The binder covered a patch of helices, strands and loops on a polymerase beta nucleotidyltransferase domain-containing protein from Bacteroidales, a surface mixing acidic side chains with aromatic and aliphatic ones. All structures and binding outcomes here were computed, not measured. The binder was a 126-residue nanobody, numbered sequentially rather than by an antibody scheme.

Target: MNSILWDKYGLSVANGKRITDILSQFAEVREAILFGSRAKGNYKPGSDVDLAVKGPISKDVLSALLTAFEDSILPYFFDVVIYEHITNKALKEHIDRVGISIYKPFITFS

Starting nanobody: EVQLLESGGGLVQAGDSLRLSCAASGRSVSDLRVGWFRQAPGKEREFVAAIKGKRGYTYYADSVKGRFTISRDNAKNTVYLQMNSLKPEDTAIYYCAARYRYLDRDIDWEVEFQYWGQGTQVTVSS

Modelled complex:
Amino acid sequence: MNSILWDKYGLSVANGKRITDILSQFAEVREAILFGSRAKGNYKPGSDVDLAVKGPISKDVLSALLTAFEDSILPYFFDVVIYEHITNKALKEHIDRVGISIYKPFITFS
Amino acid sequence: EVQLLESGGGLVQAGDSLRLSCAASGRSVSDLRVGWFRQAPGKEREFVAAIKGKRGYTYYADSVKGRFTISRDNAKNTVYLQMNSLKPEDTAIYYCAARYRYLDRDIDWEVEFQYWGQGTQVTVSS
Repeated sequence: MNSILWDKYGLSVANGKRITDILSQFAEVREAILFGSRAKGNYKPGSDVDLAVKGPISKDVLSALLTAFEDSILPYFFDVVIYEHITNKALKEHIDRVGISIYKPFITFS
Repeated sequence: EVQLLESGGGLVQAGDSLRLSCAASGRSVSDLRVGWFRQAPGKEREFVAAIKGKRGYTYYADSVKGRFTISRDNAKNTVYLQMNSLKPEDTAIYYCAARYRYLDRDIDWEVEFQYWGQGTQVTVSS
């Protein structure tokens, strides 16, 4: 994915990089999609950062990812869901409609 | 059910300090995401400060950064907002807000904070 316009979602470029740096520590995360108020553009100061992550992500990996965000200096609360495990139809439709891919590392072919 | 009770508000003069308390019951504050918000007459409720993670990292709205400090005392199950160098612009009803730290289901994803206190008035005169 090309450069993300982080400011559009109420995130600084520096904090956007910190978010993707944390995501990159987890090989199981194949893609991360921003959703919620930041993706819709109606966020406010203090709004959560809502992420749907795709990949072969176990419960333990999800917990470790959430902990990494919560123990970081990032000035946000994070919510993270595993896209493939979502059972709430309205949530899945929201993500599909307005979700913004912010992290999708390339797969190396060889 | 989580209940939050703010205290410590009052009438003070510009330049004074005041400490607000948010006593939680029903759940440990270590299991909660906790923040302070405020609402001045005729304005929308705005974010003031939050405390996150087991390490207790804090963050603040720009308008209060350097003057306000949020802290947490797990033994007393209480979150504090120390407000220094108060200005008339800080006049507002201050609310403590909380939600569960982790969501293990995808319900209620739109609700950023589930529990709110009744608020405590802070009035700063010149």

## Mutant 1

Phenylalanine went in place of the binder's Tyr59, a CDR2 residue that lay against target Pro75 and Tyr76 and hydrogen-bonded to the Phe77 backbone. Binding was predicted to tighten, and the mutation was kept. Phe59 packed against all three, suggesting that this patch suited a purely nonpolar ring.

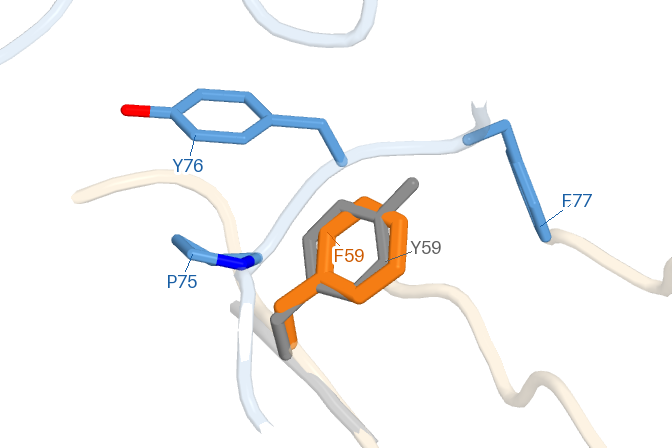
Phenylalanine (orange) in place of Tyr59 (gray), beside target Pro75, Tyr76 and Phe77 (blue). The close-ups each come from a single predicted structure, whose polar contacts are dashed; the text follows the consensus of the predictions, so the two can differ.

## Mutant 2

Leucine stood in place of CDR3's Phe113, which rested on target Phe77. This mutant was predicted to bind much more weakly than the best design so far. Leu113 made no lasting contact, and neighbouring Glu112 lost target Asp48. The ring probably helped position this stretch.

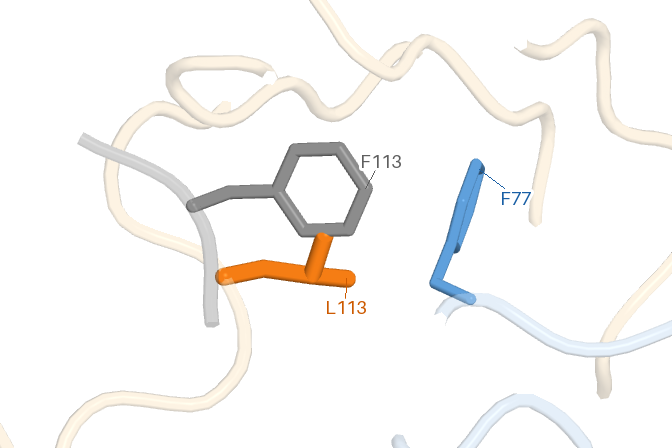
Leucine in place of Phe113, near target Phe77.

## Mutant 3

Histidine was put in place of CDR2's Tyr57, which covered target Asp71, Ser72 and Ile73. Predicted binding held level, and tyrosine stayed. His57 lost Ile73 but hydrogen-bonded to the Asp71 backbone, perhaps an even trade.

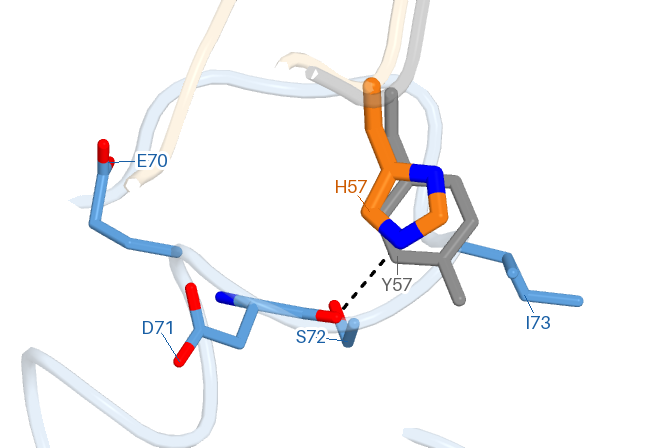
Histidine in place of Tyr57, along target Glu70 to Ile73.

## Mutant 4

CDR2 took valine in place of both Ile51, which grazed target Phe77, and Gly53, which grazed Glu70 and Asp71. The pair was predicted to bind more tightly and was carried forward. Val51 still only brushed Phe77, while Val53 packed on Glu70 and hydrogen-bonded to it through its own backbone. The binder's Arg55 also gained target Asp71, and Arg101 gained Thr67. The loop may have seated better, though neither mutation could be credited alone.

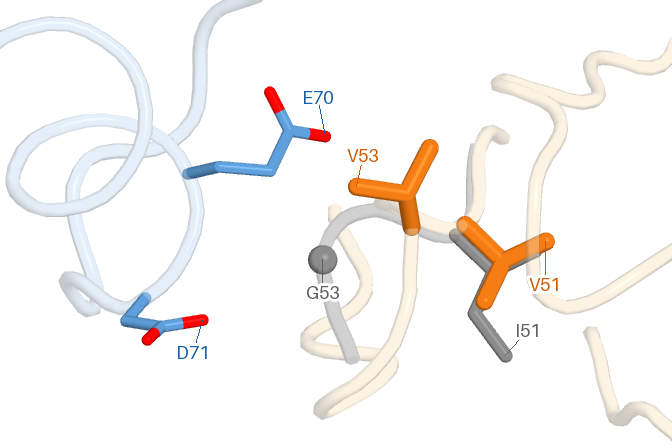
Valines in place of Ile51 and Gly53, with target Glu70 and Asp71.

## Mutant 5

This mutant had tyrosine in place of Phe59, on target Pro75 to Phe77, and threonine in place of CDR3's Asp104, which touched target Leu62 and Ile82 and hydrogen-bonded to His85. It was predicted to bind far more weakly. Tyr59 kept its packing and Thr104 had no stable partner, but either could have been responsible.

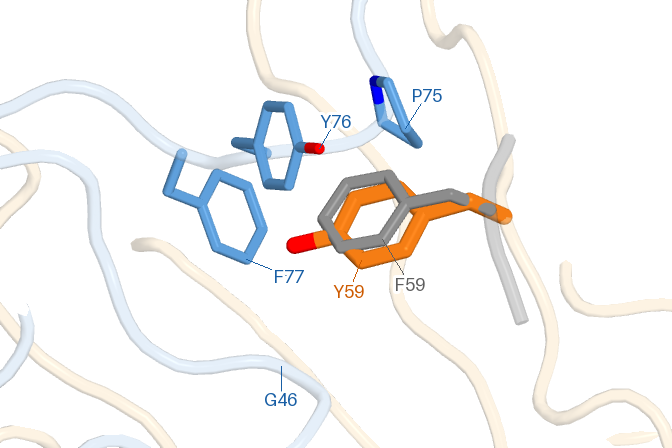
Tyrosine in place of Phe59, with target Pro75, Tyr76 and Phe77.

## Mutant 6

Tyrosine in place of Phe59 was paired with phenylalanine in place of CDR3's Trp109, which spanned target Phe35, Gly36, Leu91 and His94. Predicted binding weakened sharply. Tyr59 added a hydrogen bond to the target's Phe77 backbone, while the smaller Phe109 reached only Ala90 and Leu91. Their effects could not be separated.

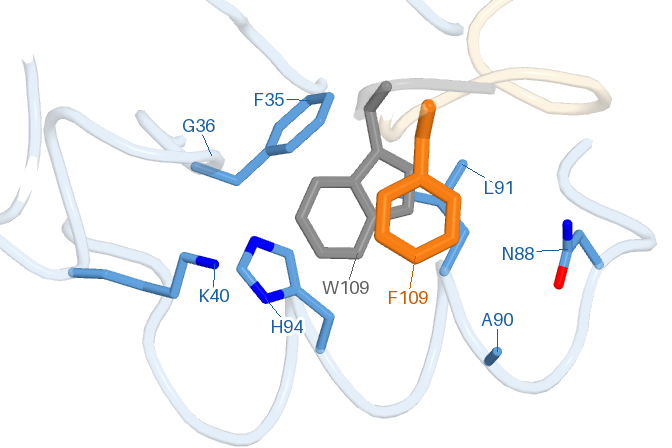
Phenylalanine in place of Trp109, among target Phe35, Ala90, Leu91 and His94.

## Mutant 7

Arginine went in place of CDR2's Lys52, which hydrogen-bonded to the backbone of target Phe69, Ser72 and Leu74 and packed on Glu70 and Phe77. The prediction was for much weaker binding, with no reliable placement of the binder. Lysine's compact amine probably fitted among the backbone carbonyls where a broad guanidinium could not.

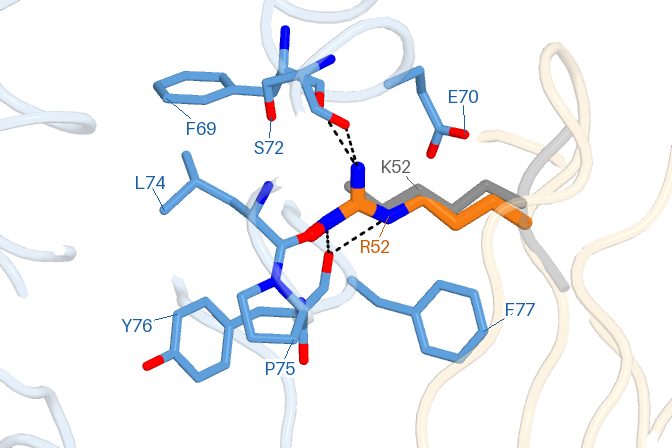
Arginine in place of Lys52, near target Phe69, Ser72 and Leu74.

## Mutant 8

CDR3 received isoleucine in place of Asp104, next to target Leu62, Ile82 and His85, and tyrosine in place of Ile107, on Asp79 and Val81. Predicted binding was about unchanged, and neither was kept. Ile104 made no steady contact, Tyr107 lay on target Val81 and Leu91, and the binder's Asp106 lost its bonds to Thr87. Gains and losses may have cancelled.

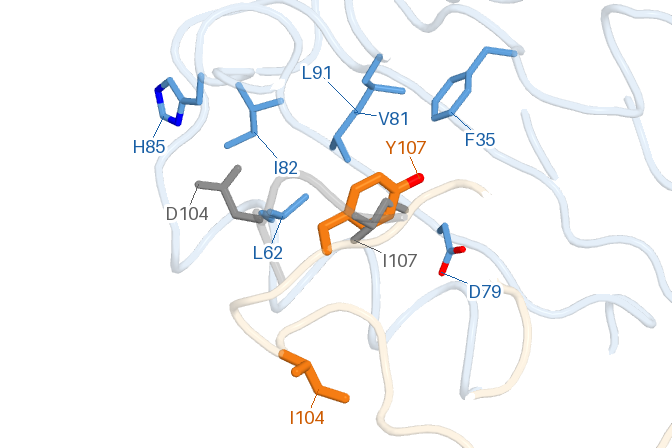
Isoleucine in place of Asp104 and tyrosine in place of Ile107, with target Val81, His85 and Leu91.

## Mutant 9

Asparagine was tried in place of Lys52, the binder's link to the backbone of target Phe69, Ser72 and Leu74. It was predicted to bind far more weakly, and the complex's arrangement was uncertain. Taken with arginine, this suggested that lysine's reach, charge and small tip were needed together.

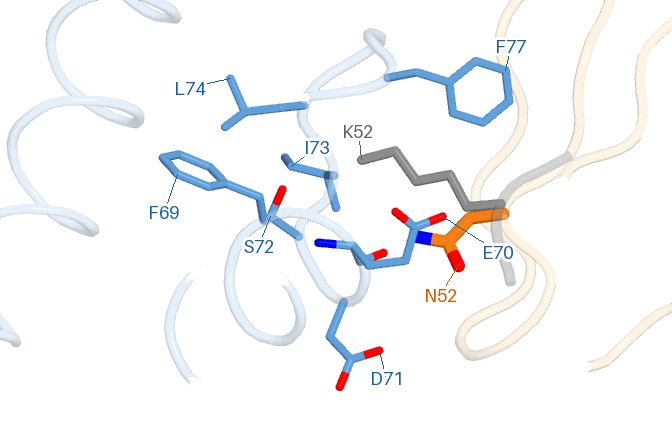
Asparagine in place of Lys52, laid onto the earlier pose beside target Phe69, Ser72 and Leu74.

## Mutant 10

The sole mutation was tyrosine in place of Phe59, on target Pro75, Tyr76 and Phe77. Much weaker binding was predicted. Tyr59 kept that packing and hydrogen-bonded to the Phe77 backbone, so the contacts offered no explanation, though burying a hydroxyl may have been costly. This mutation alone could account for mutants 5 and 6.

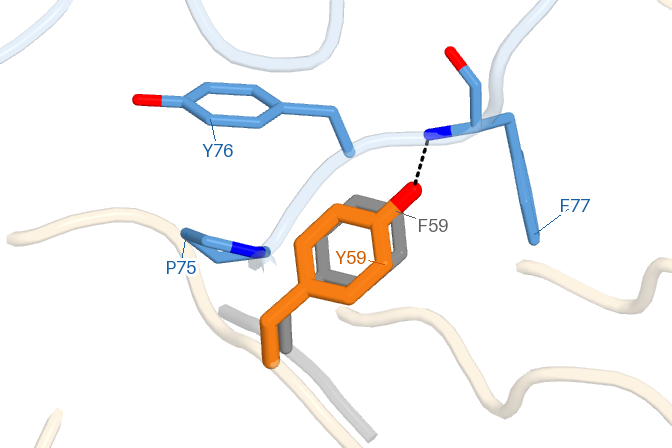
Tyrosine in place of Phe59, against target Pro75, Tyr76 and Phe77.

## Mutant 11

Phenylalanine stood in place of CDR1's Arg33, which salt-bridged target Glu70 and Asp79, packed on Phe77 and hydrogen-bonded to the Phe78 backbone. The mutant was predicted to bind much more weakly and had no dependable pose. A neutral ring presumably left both acids unpartnered.

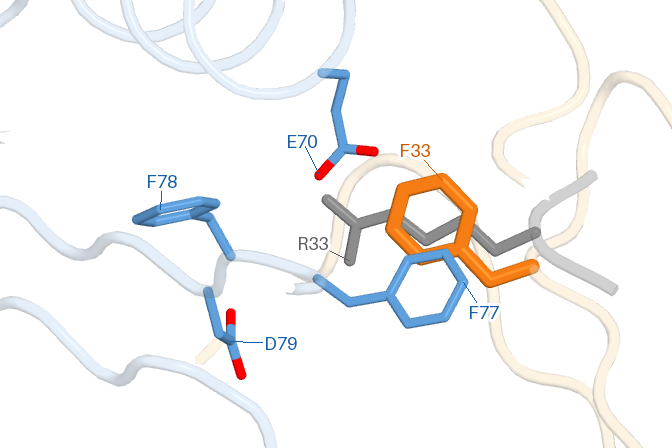
Phenylalanine in place of Arg33, with target Glu70, Phe77 and Asp79.

## Mutant 12

Tryptophan went in place of CDR3's Arg105, which only skimmed target Val81. Predicted binding stayed similar, and arginine remained. Trp105 packed on target Phe35, Asp79 to Val81 and Leu91, with a backbone hydrogen bond to Asn88. The binder's Asp106 lost its bond to the Thr87 backbone, possibly offsetting the gain.

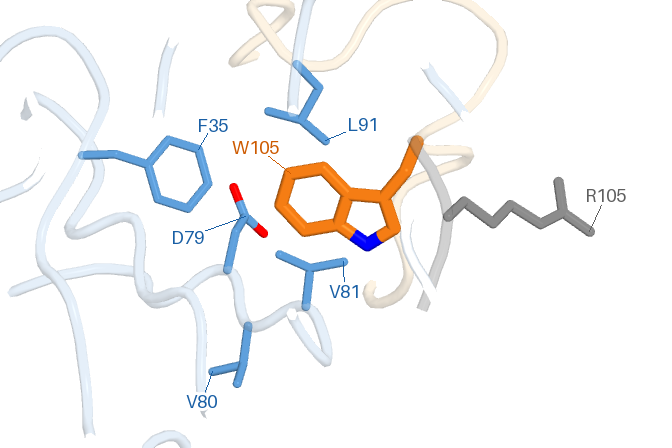
Tryptophan in place of Arg105, with the old binder laid onto the new pose near target Phe35, Val81 and Leu91.

## Mutant 13

Serine was put in place of the binder's Ile107, which sat on target Asp79 and Val81. This mutant was predicted to bind more tightly and became the best design so far. Ser107 merely brushed target Asn88, so its contacts did not explain the gain. It may have let CDR3 settle more easily.

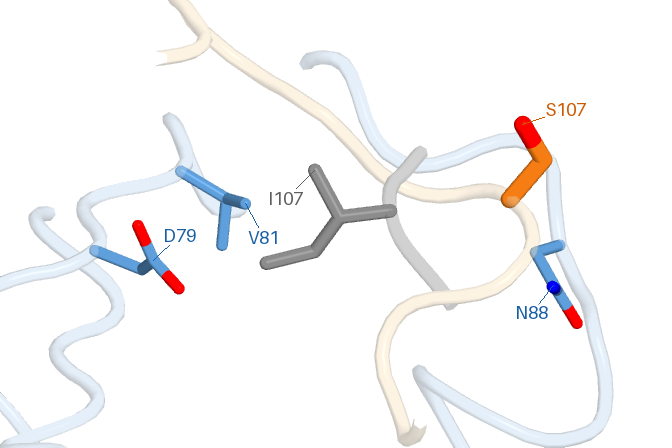
Serine in place of Ile107, with target Asp79, Val81 and Asn88.

## Mutant 14

Glutamine went in place of CDR3's Asp106, which hydrogen-bonded to target Thr87 and Asn88. Predicted binding hardly moved, and aspartate stayed. Gln106 kept those bonds and also reached target His85, Ile86 and Leu91, suggesting that hydrogen bonding mattered more here than charge.

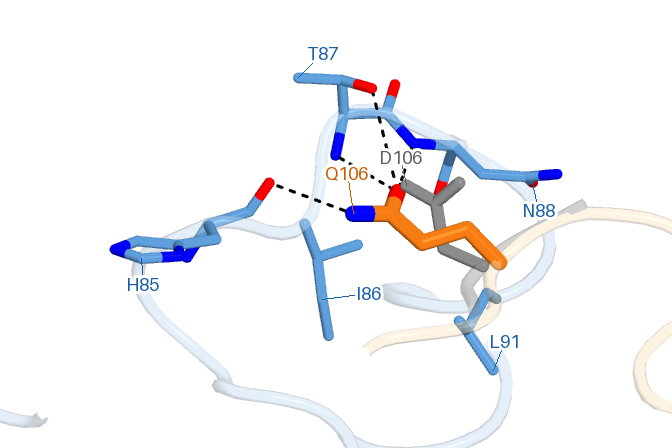
Glutamine in place of Asp106, along target His85 to Asn88.

## Mutant 15

This mutant carried threonine in place of CDR2's Arg55, which leaned on target Asp71. It was predicted to bind far more weakly. Thr55 still touched Asp71, but the binder's Val53 lost target Glu70 and Lys52 lost Phe77, despite new contacts from Tyr57 and Asp106. Removing a positive charge near two acids may have shifted the loop.

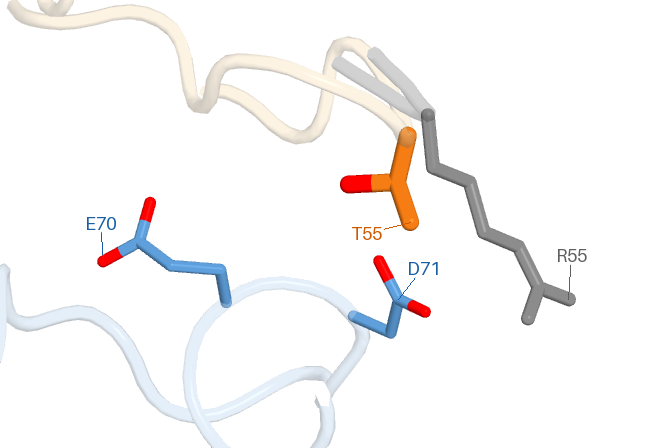
Threonine in place of Arg55, beside target Glu70 and Asp71.

## Mutant 16

The binder had valine in place of Phe59, on target Pro75 to Phe77, and tryptophan in place of Phe113, also on Phe77. A large drop in binding was predicted. Val59 no longer reached target Tyr76, while Trp113 stayed on Phe77. Either the lost ring or the added bulk could have been the cause.

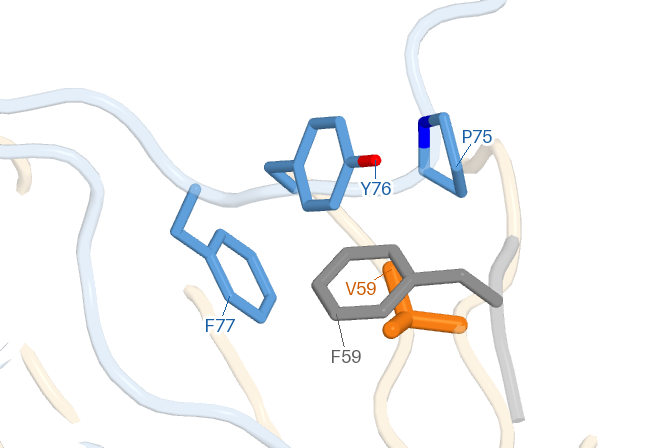
Valine in place of Phe59, with target Pro75, Tyr76 and Phe77.

## Mutant 17

Glycine went in place of the binder's Val53, which packed on and hydrogen-bonded to target Glu70. Weaker binding was predicted. Gly53 only grazed Glu70 and Asp71, and the binder's Arg101 lost its bond to Thr67, although Lys52 and Lys54 gained bonds. This supported a role for Val53 in mutant 4's gain.

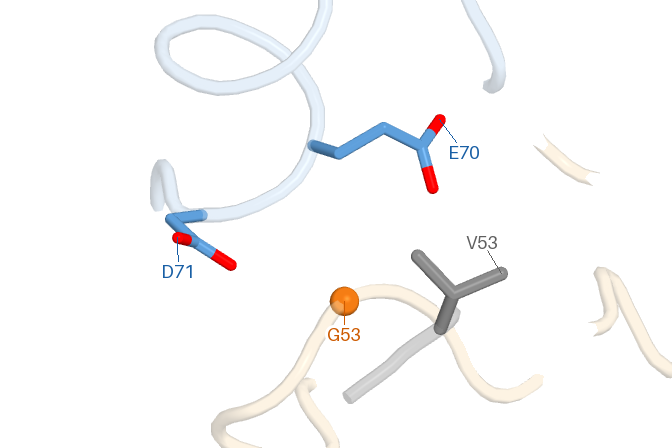
Glycine in place of Val53, near target Glu70 and Asp71.

## Mutant 18

Leucine stood in place of Phe59, the binder's ring against target Pro75, Tyr76 and Phe77. It was predicted to bind much more weakly, without a trustworthy pose. Being nonpolar was apparently not enough without a flat ring.

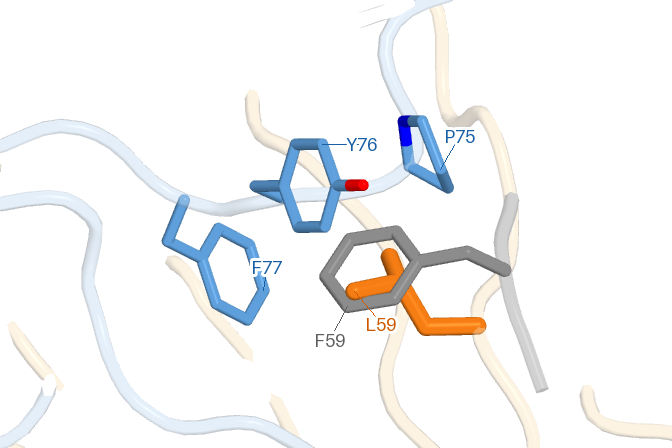
Leucine in place of Phe59, with target Pro75, Tyr76 and Phe77.

## Mutant 19

CDR3 took glutamate in place of Arg101, which touched target Leu66 and Glu70 and hydrogen-bonded to Thr67, and tyrosine in place of Asp104, which touched Leu62 and hydrogen-bonded to Val80, Ile82 and His85. The pair was predicted to bind more weakly. Glu101 brought a negative charge beside target Glu70, and Tyr104 only skimmed His85. Either repulsion or lost bonds could have contributed.

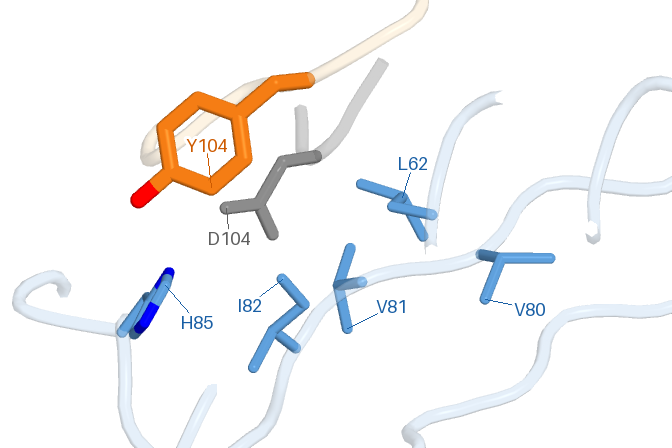
Tyrosine in place of Asp104, with target Val80, Ile82 and His85.

## The best design

Mutant 13 was best overall, with Val51, Val53, Phe59 and Ser107. It was predicted, with a confident interface, to bind far more tightly than the starting nanobody.

Final sequence: EVQLLESGGGLVQAGDSLRLSCAASGRSVSDLRVGWFRQAPGKEREFVAAVKVKRGYTFYADSVKGRFTISRDNAKNTVYLQMNSLKPEDTAIYYCAARYRYLDRDSDWEVEFQYWGQGTQVTVSS

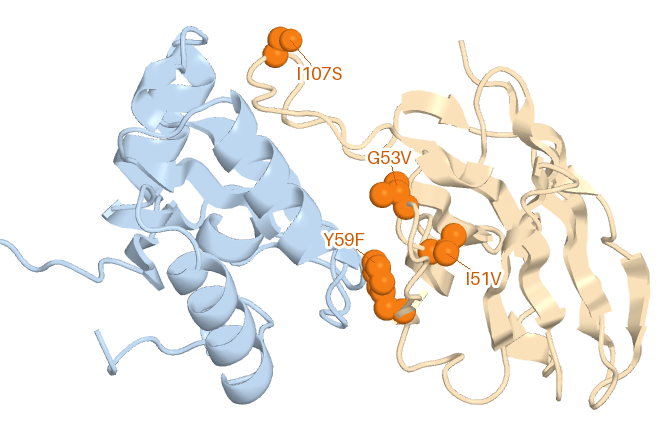
The final complex, with the target pale blue, the binder pale orange and the mutated side chains as orange spheres.

## What the target wanted

The predictions favored positive binder residues facing the target's acids: Arg33 bridging Glu70 and Asp79, and Arg55 beside Asp71. They also favored lysine specifically at binder position 52, against the target backbone, and valine over glycine at 53. Around target Phe77, they favored phenylalanine at binder positions 59 and 113.

The binder's Arg99, paired with target Asp48 and Asp79, and Trp109, on Phe35, Leu91 and His94, also carried the modelled interface, but neither was tested alone. Binder positions 57, 105 and 106 tolerated the alternatives tried, and 107 did better with serine than isoleucine.

The predictions argued against a hydroxyl at binder position 59, leucine in place of either phenylalanine, and loss of the positive charges at 33, 52 or 55. Extra contacts alone did not reliably tighten predicted binding.